Researcher: The target is a DJ-1/PfpI domain-containing protein from leotiomyceta.

Target sequence: MALPHPTKHYNVAVLVFHGVDILDFTGPIEIFSHVSNNKNPDNPDRIYKITTIGKDATTRAASSLTITTDLLLENALHELEQFDILVVPGGPPSIIMPFLVPESPEMQLVSAFAKLPPKGGPDRR

Starting minibinder: DEPEPEDLEGDADGAVVVVSYNLKDRDIYLILVDSGAAAPAYARLAELLRSPPRRAIVVFHPDPEYGKKRFEKLAPLLKKALEE

Modeller: All structures and binding outcomes here are computed predictions, not measurements.

Researcher: What does Y42I/V59I do to the starting design, our first template? Binder Y42, in helix 1, rests against the target's G27, P28 and I31, while V59, in strand 3, only grazes target V88.

Modeller: Predicted affinity stays about level, so the template stands. I42 lies against the target's I31, F32 and Y48, and I59 still just brushes V88. Binder L49 and R50 lose their backbone hydrogen bonds to target Y48, while helix 2 gains contacts with target M97 and M107. The gains and losses may cancel.

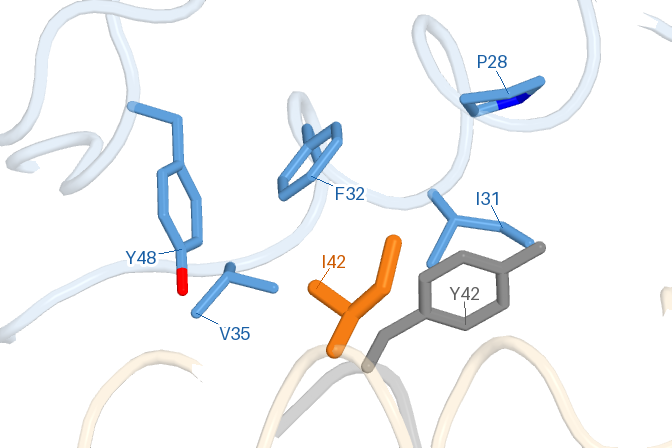
Y42I near target P28, I31, F32 and Y48, with the old binder laid onto the new pose, the old side chain gray, the new one orange and target residues blue. Here and below, any dashes link polar atoms that lie close in one sampled model; the description keeps to bonds found in a majority of the models.

Researcher: And R55Y? Binder R55, in strand 3, hydrogen-bonds to the backbone of target F83 and P117 and lies along F113, L116 and the like-charged K119.

Modeller: Predicted affinity falls sharply, and the variant has no reliable placement on the target. Tyrosine removes the charge near K119, but probably cannot match arginine's reach and its ability to donate hydrogen bonds to separate backbone carbonyls.

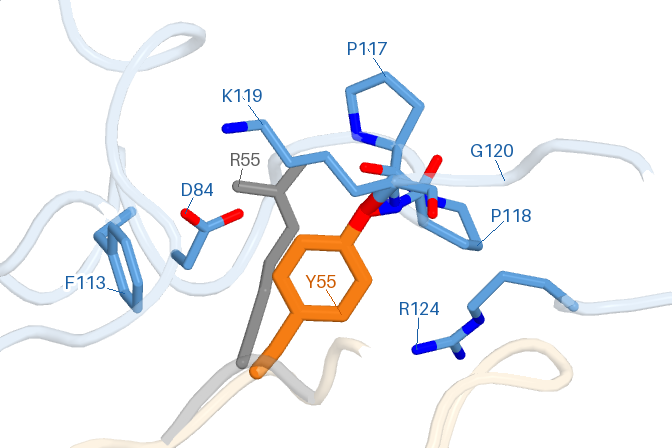
R55Y with target D84, F113, P117 and K119.

Researcher: How about L49K? That binder leucine, in helix 1, touches target F32 and I85, and its backbone bonds to target Y48.

Modeller: There is a large fall in predicted affinity, with no trustworthy pose. F32 and I85 form a hydrophobic surface, where burying lysine's charge is likely to be costly.

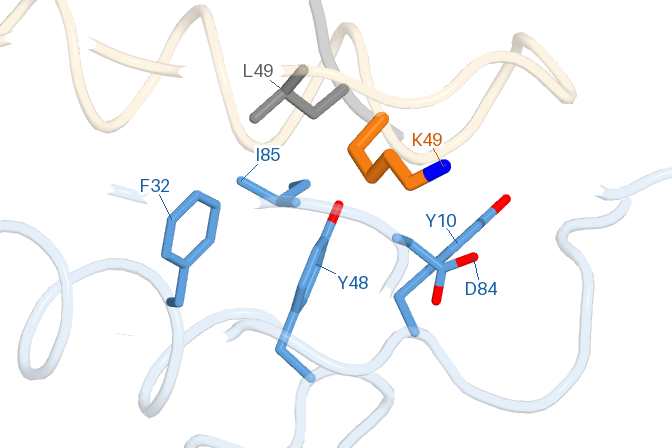
L49K with target F32, Y48 and I85.

Researcher: What if R55I replaces the binder arginine that bonds to the backbone of target F83 and P117?

Modeller: Predicted affinity again falls steeply, and the binding mode is uncertain. Isoleucine might suit the target's F113 and L116, but it is short and its side chain donates no hydrogen bonds. Hydrophobic contact alone seems insufficient.

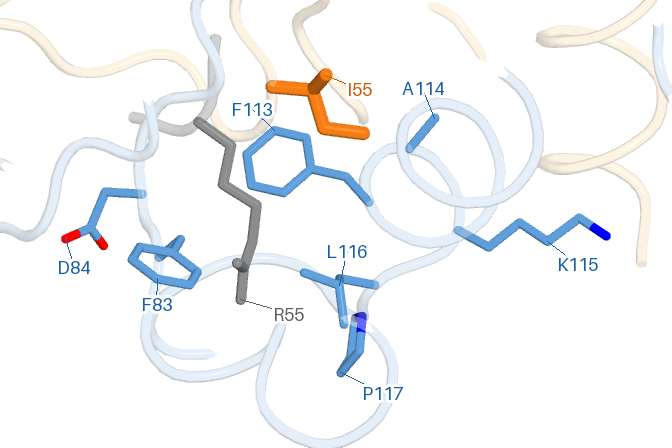
R55I laid onto the earlier design's pose, with target F83, F113, L116 and P117.

Researcher: Take R26K/R70N. Binder R26, in strand 2, skims target L116 and P118. R70, in helix 2, bonds to the backbone of target P89 and leans on I96.

Modeller: Predicted affinity falls, and no dependable pose emerges. Asparagine may be too short and polar to cover I96, though the two replacements cannot be judged separately.

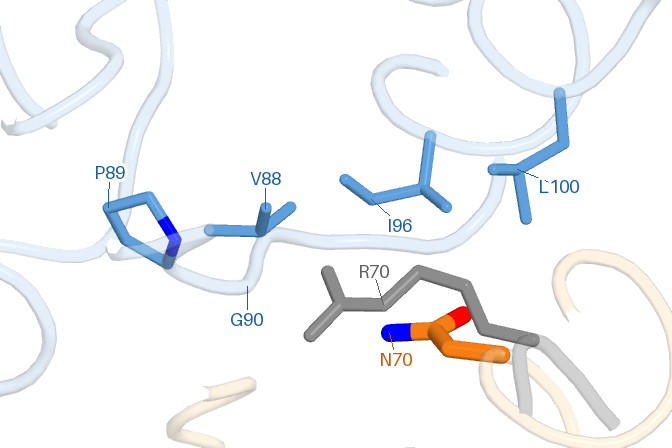
R70N with target V88, P89, I96 and L100.

Researcher: What about R50V/A81N? Binder R50, in helix 1, touches target V35 and makes a backbone bond to Y48. A81, in helix 2, sits against target K115.

Modeller: This pair also lowers predicted affinity and leaves the pose unresolved. Both valine and asparagine are less favorable in helices than the residues they replace, which could matter, but the cause isn't isolated.

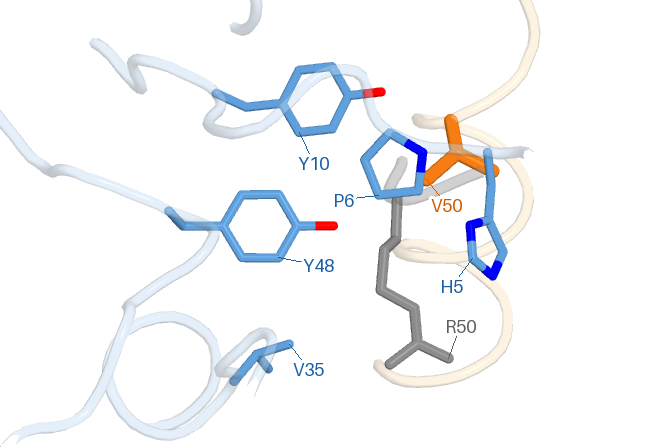
R50V with target Y10, V35 and Y48.

Researcher: And D25E/R50I? Binder D25 is in a loop with no lasting target contact, and R50 has those contacts with target V35 and Y48.

Modeller: Predicted affinity is essentially unchanged, and the template stays. E25 just reaches target P118. I50 loses V35 but keeps the bond to Y48, which uses the main chain. Arginine therefore looks dispensable here, shifting some suspicion onto A81N in the previous variant.

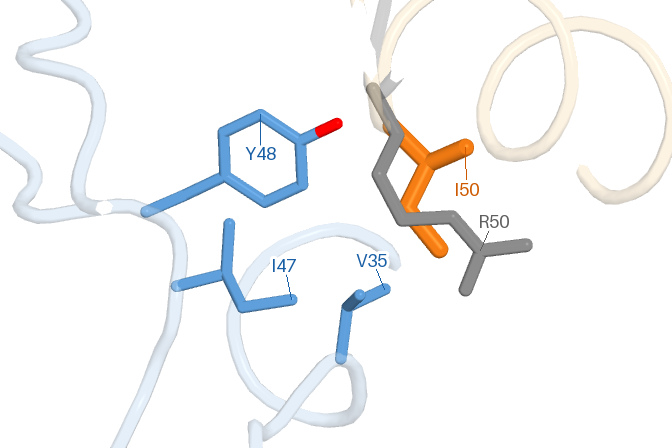
R50I with target V35, I47 and Y48.

Researcher: How does A56G/A81V fare? Binder A56, in strand 3, pairs its backbone with target D84 and L86, and A81 touches target K115.

Modeller: It brings a steep fall in predicted affinity, with no credible pose. Glycine can make the same backbone bonds, but its flexibility may loosen the strand. Valine could also crowd K115 or weaken helix 2, so either replacement may contribute.

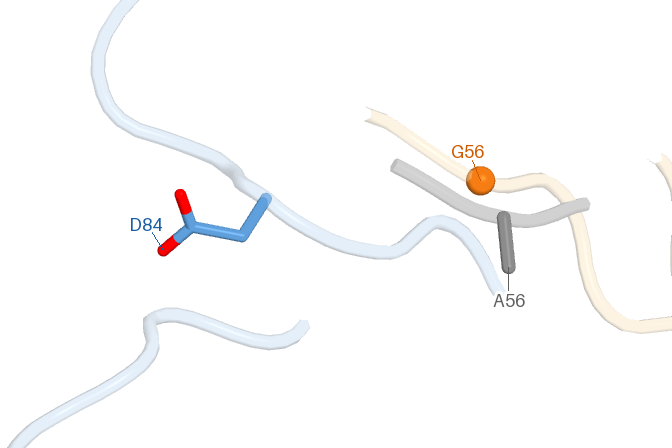
A56G with target D84.

Researcher: What happens with E84W? The binder's terminal glutamate forms a salt bridge with target K115.

Modeller: Predicted affinity hardly moves, so the replacement isn't kept. W84 finds no steady partner. Elsewhere, binder P62 meets target D24 and K73 meets target M97, while Y42 leaves target G27. The salt bridge probably adds little, as is common for exposed pairs at a chain end.

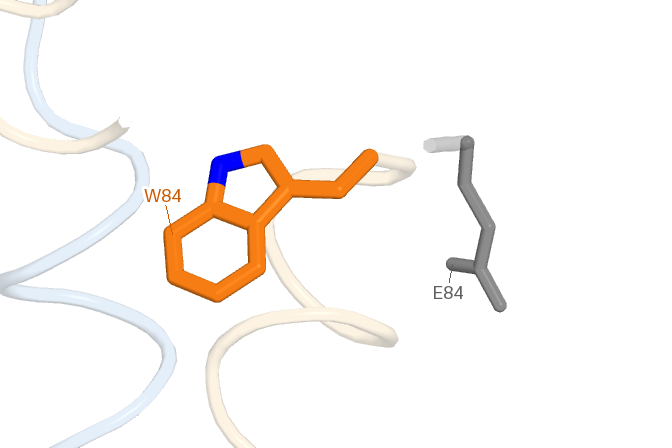
E84W with the old binder laid onto the new pose and no target residue close enough to be drawn.

Researcher: Consider V58F/A81W. Binder V58, in strand 3, pairs its backbone with target L86 and V88 and rests on V87. A81 adjoins target K115.

Modeller: Predicted affinity falls, and the complex cannot be placed with confidence. Both replacements put a bulky ring where a small side chain fitted, so crowding at either site is plausible.

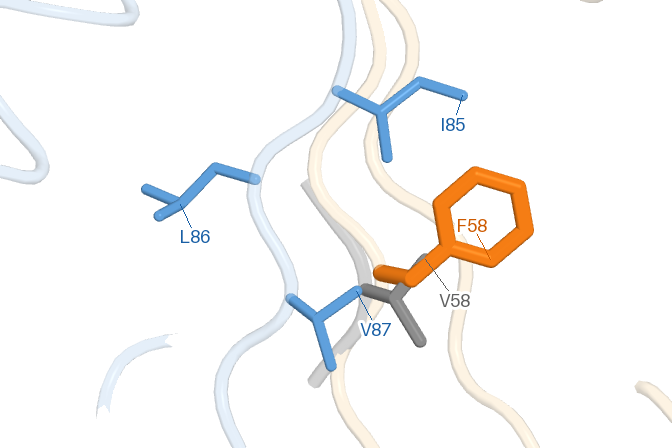
V58F with target I85, L86 and V87.

Researcher: And Y42K, replacing the binder tyrosine over target G27, P28 and I31?

Modeller: A fall in predicted affinity follows, without a reliable pose. Isoleucine was tolerated here alongside V59I, so this nonpolar patch seems to need a hydrophobic partner, though not necessarily a ring.

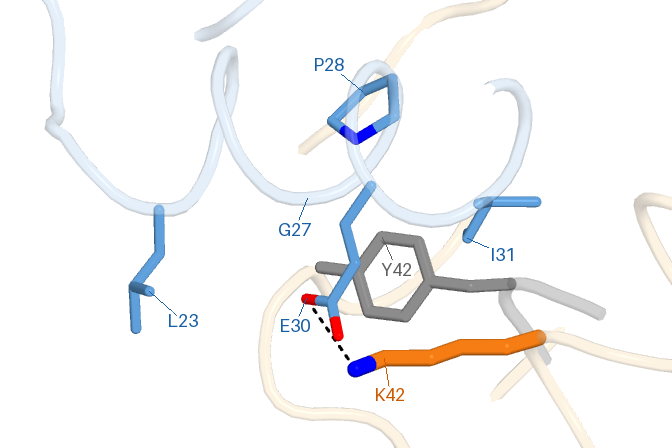
Y42K with target G27, P28, E30 and I31.

Researcher: What of F60A? Binder F60, in strand 3, lies against target D24 and pairs its backbone with target V88 and G90.

Modeller: Predicted affinity rises, and this variant becomes the template. A60 keeps the backbone bonds and the D24 contact, and binder K73 now touches target M97. The contacts don't really explain the gain. Perhaps removing a large ring beside an acidic residue lets the strand settle more easily.

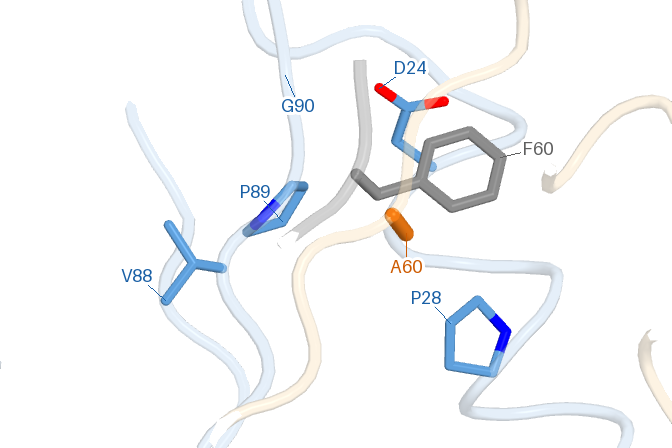
F60A with target D24, P28, V88 and G90.

Researcher: On that template, what does A46L/P62K do? Binder A46, in helix 1, is only just within reach of target I31, V35 and Y48. P62, in a loop, grazes target D21 and D24.

Modeller: Predicted affinity rises sharply, making this the new template. L46 nestles among the target's I31, F32, V35 and Y48. K62 forms a salt bridge with target D21, touches L23 and makes a backbone hydrogen bond to D24. Binder L49 and R50 lose their bonds to Y48, and Y42 loses G27. Filling a hydrophobic hollow and complementing an acidic patch could both help, but their shares are unknown.

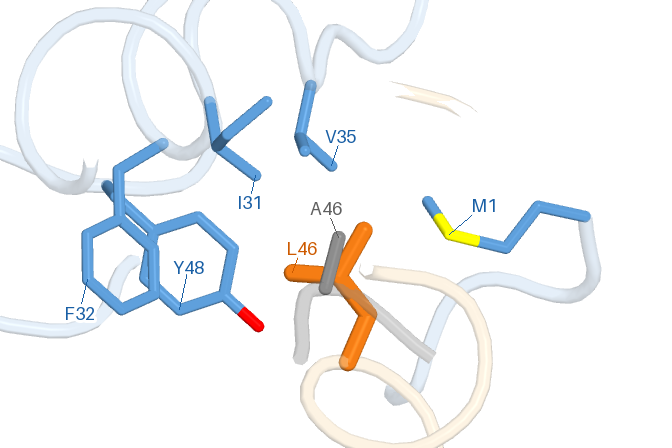
A46L with target I31, F32, V35 and Y48.

Researcher: How about R50M/A56E? Binder R50 now has no persistent target contact, while A56 is the strand residue paired with target D84 and L86.

Modeller: Predicted affinity falls heavily, and no convincing pose remains. Since position 50 tolerated isoleucine earlier, A56E is the likelier cause. It would bring a longer, negative side chain close to the acidic D84.

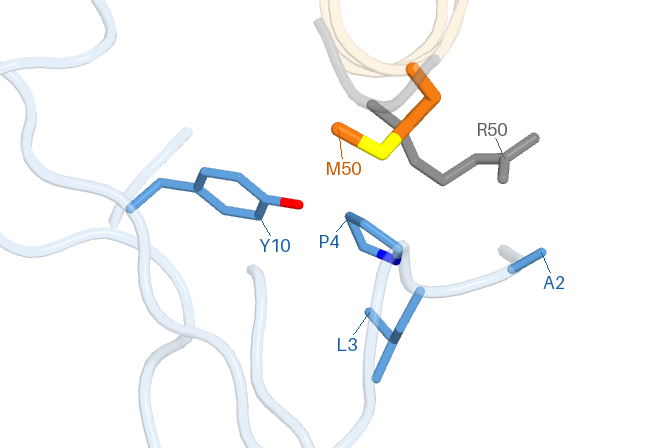
R50M laid onto the earlier design's pose, with target A2, L3, P4 and Y10.

Researcher: And R55K/K73W? In this template, binder R55 bonds to the backbone of target E81, F83 and P117 and touches F113, L116 and K119. K73, in helix 2, lies on target M97 and L100.

Modeller: The fall in predicted affinity is large. K55 still touches F113 and L116 but loses the hydrogen bonds, while W73 keeps the same partners as before. Binder I28 also leaves target F113, and L74 leaves target L100. Together with the tyrosine and isoleucine results, this suggests position 55 needs arginine's guanidinium group, not just its charge, although W73 may add to the loss.

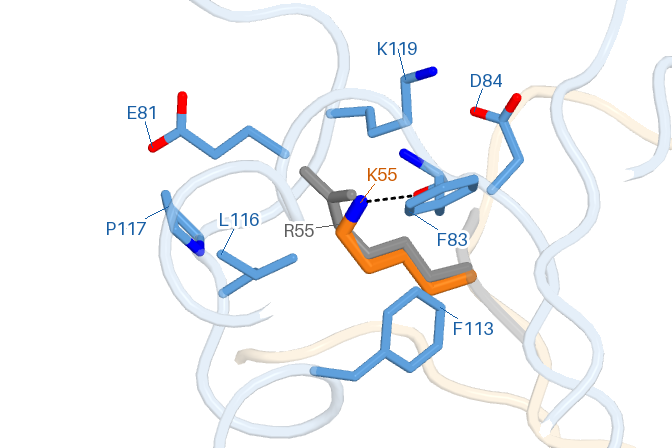
R55K with target E81, F83, F113, L116 and P117.

Researcher: What about V59Y/R70H? Binder V59 brushes target V88, and R70 now rests on target I96 and L100.

Modeller: Predicted affinity falls, so the template is unchanged. Y59 contacts V88 more fully, and H70 touches target P93 and I96 but not L100. Binder Y42 gains target G27 and P28, and H61 bonds to the backbone of target G91. These additions don't explain the decline. The rings may fit awkwardly, or histidine may be too polar for that surface.

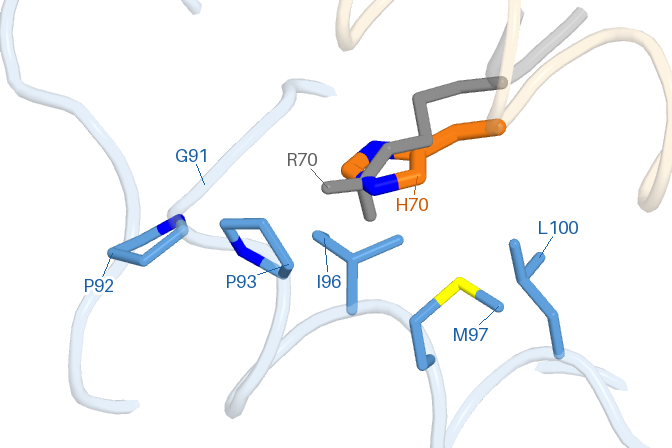
R70H with target P93, I96, M97 and L100.

Researcher: And S35T/R70M? Binder S35, in a loop, touches and hydrogen-bonds to target D24, while R70 lies over target I96 and L100.

Modeller: Predicted affinity rises, and both replacements enter the template. T35 keeps the hydrogen bond, and M70 settles against the target's V88, G90 and I96. Binder Y42 gains target G27 and P28, and P52 meets target Y10. Binder L78 leaves target M107 and V110, and K62 sits less closely on target D21, though their salt bridge survives. Flexible, uncharged methionine plausibly suits this nonpolar site, but T35 may share the credit.

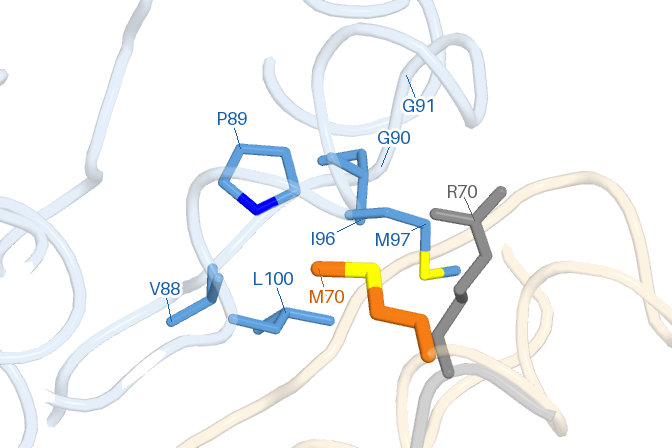
R70M with target V88, G90, I96 and L100.

Researcher: Which design comes out best overall?

Modeller: The one carrying S35T/A46L/F60A/P62K/R70M. Its predicted affinity is far above that of the start, and its modelled interface is confident.

Final sequence: DEPEPEDLEGDADGAVVVVSYNLKDRDIYLILVDTGAAAPAYARLLELLRSPPRRAIVVAHKDPEYGKKMFEKLAPLLKKALEE

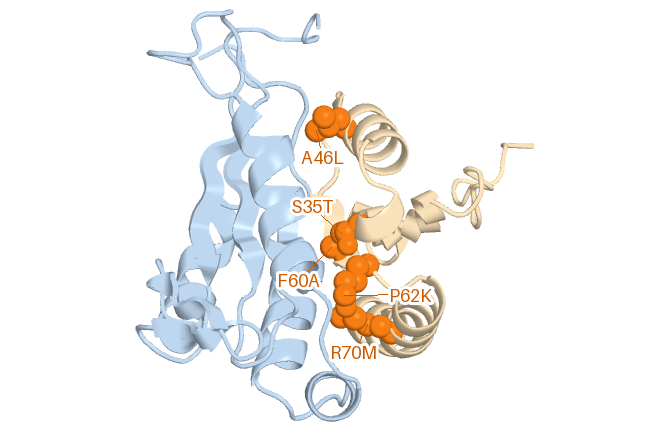
The whole final complex, with the target pale blue, the binder pale orange and side chains that differ from the start as orange spheres.

Researcher: So what does this target want from a binder?

Modeller: The predictions favor a strand whose backbone pairs with the target's D84, L86, V88 and G90, using compact residues at binder positions 56, 58 and 60. Just before them, arginine at 55 reaches the backbone of target F83 and P117.

Hydrophobic side chains flank that strand. Binder Y42, L46 and L49 cover the target surface around P28, I31, F32 and I85, while M70, L74 and L77 cover the one around V88, I96, L100 and M107. Near the target's acidic D21 and D24, the favored design offers lysine at 62 and a hydroxyl at 35. Those two, like L46 and M70, were only assessed in pairs. Binder positions 50 and 84 appear more forgiving.

The predictions argue against replacing binder R55 or putting lysine at 42 or 49. With less certainty, because the replacements came in pairs, they also disfavor glycine or glutamate at 56, a bulky ring at 58, asparagine or histidine at 70, and enlarging A81.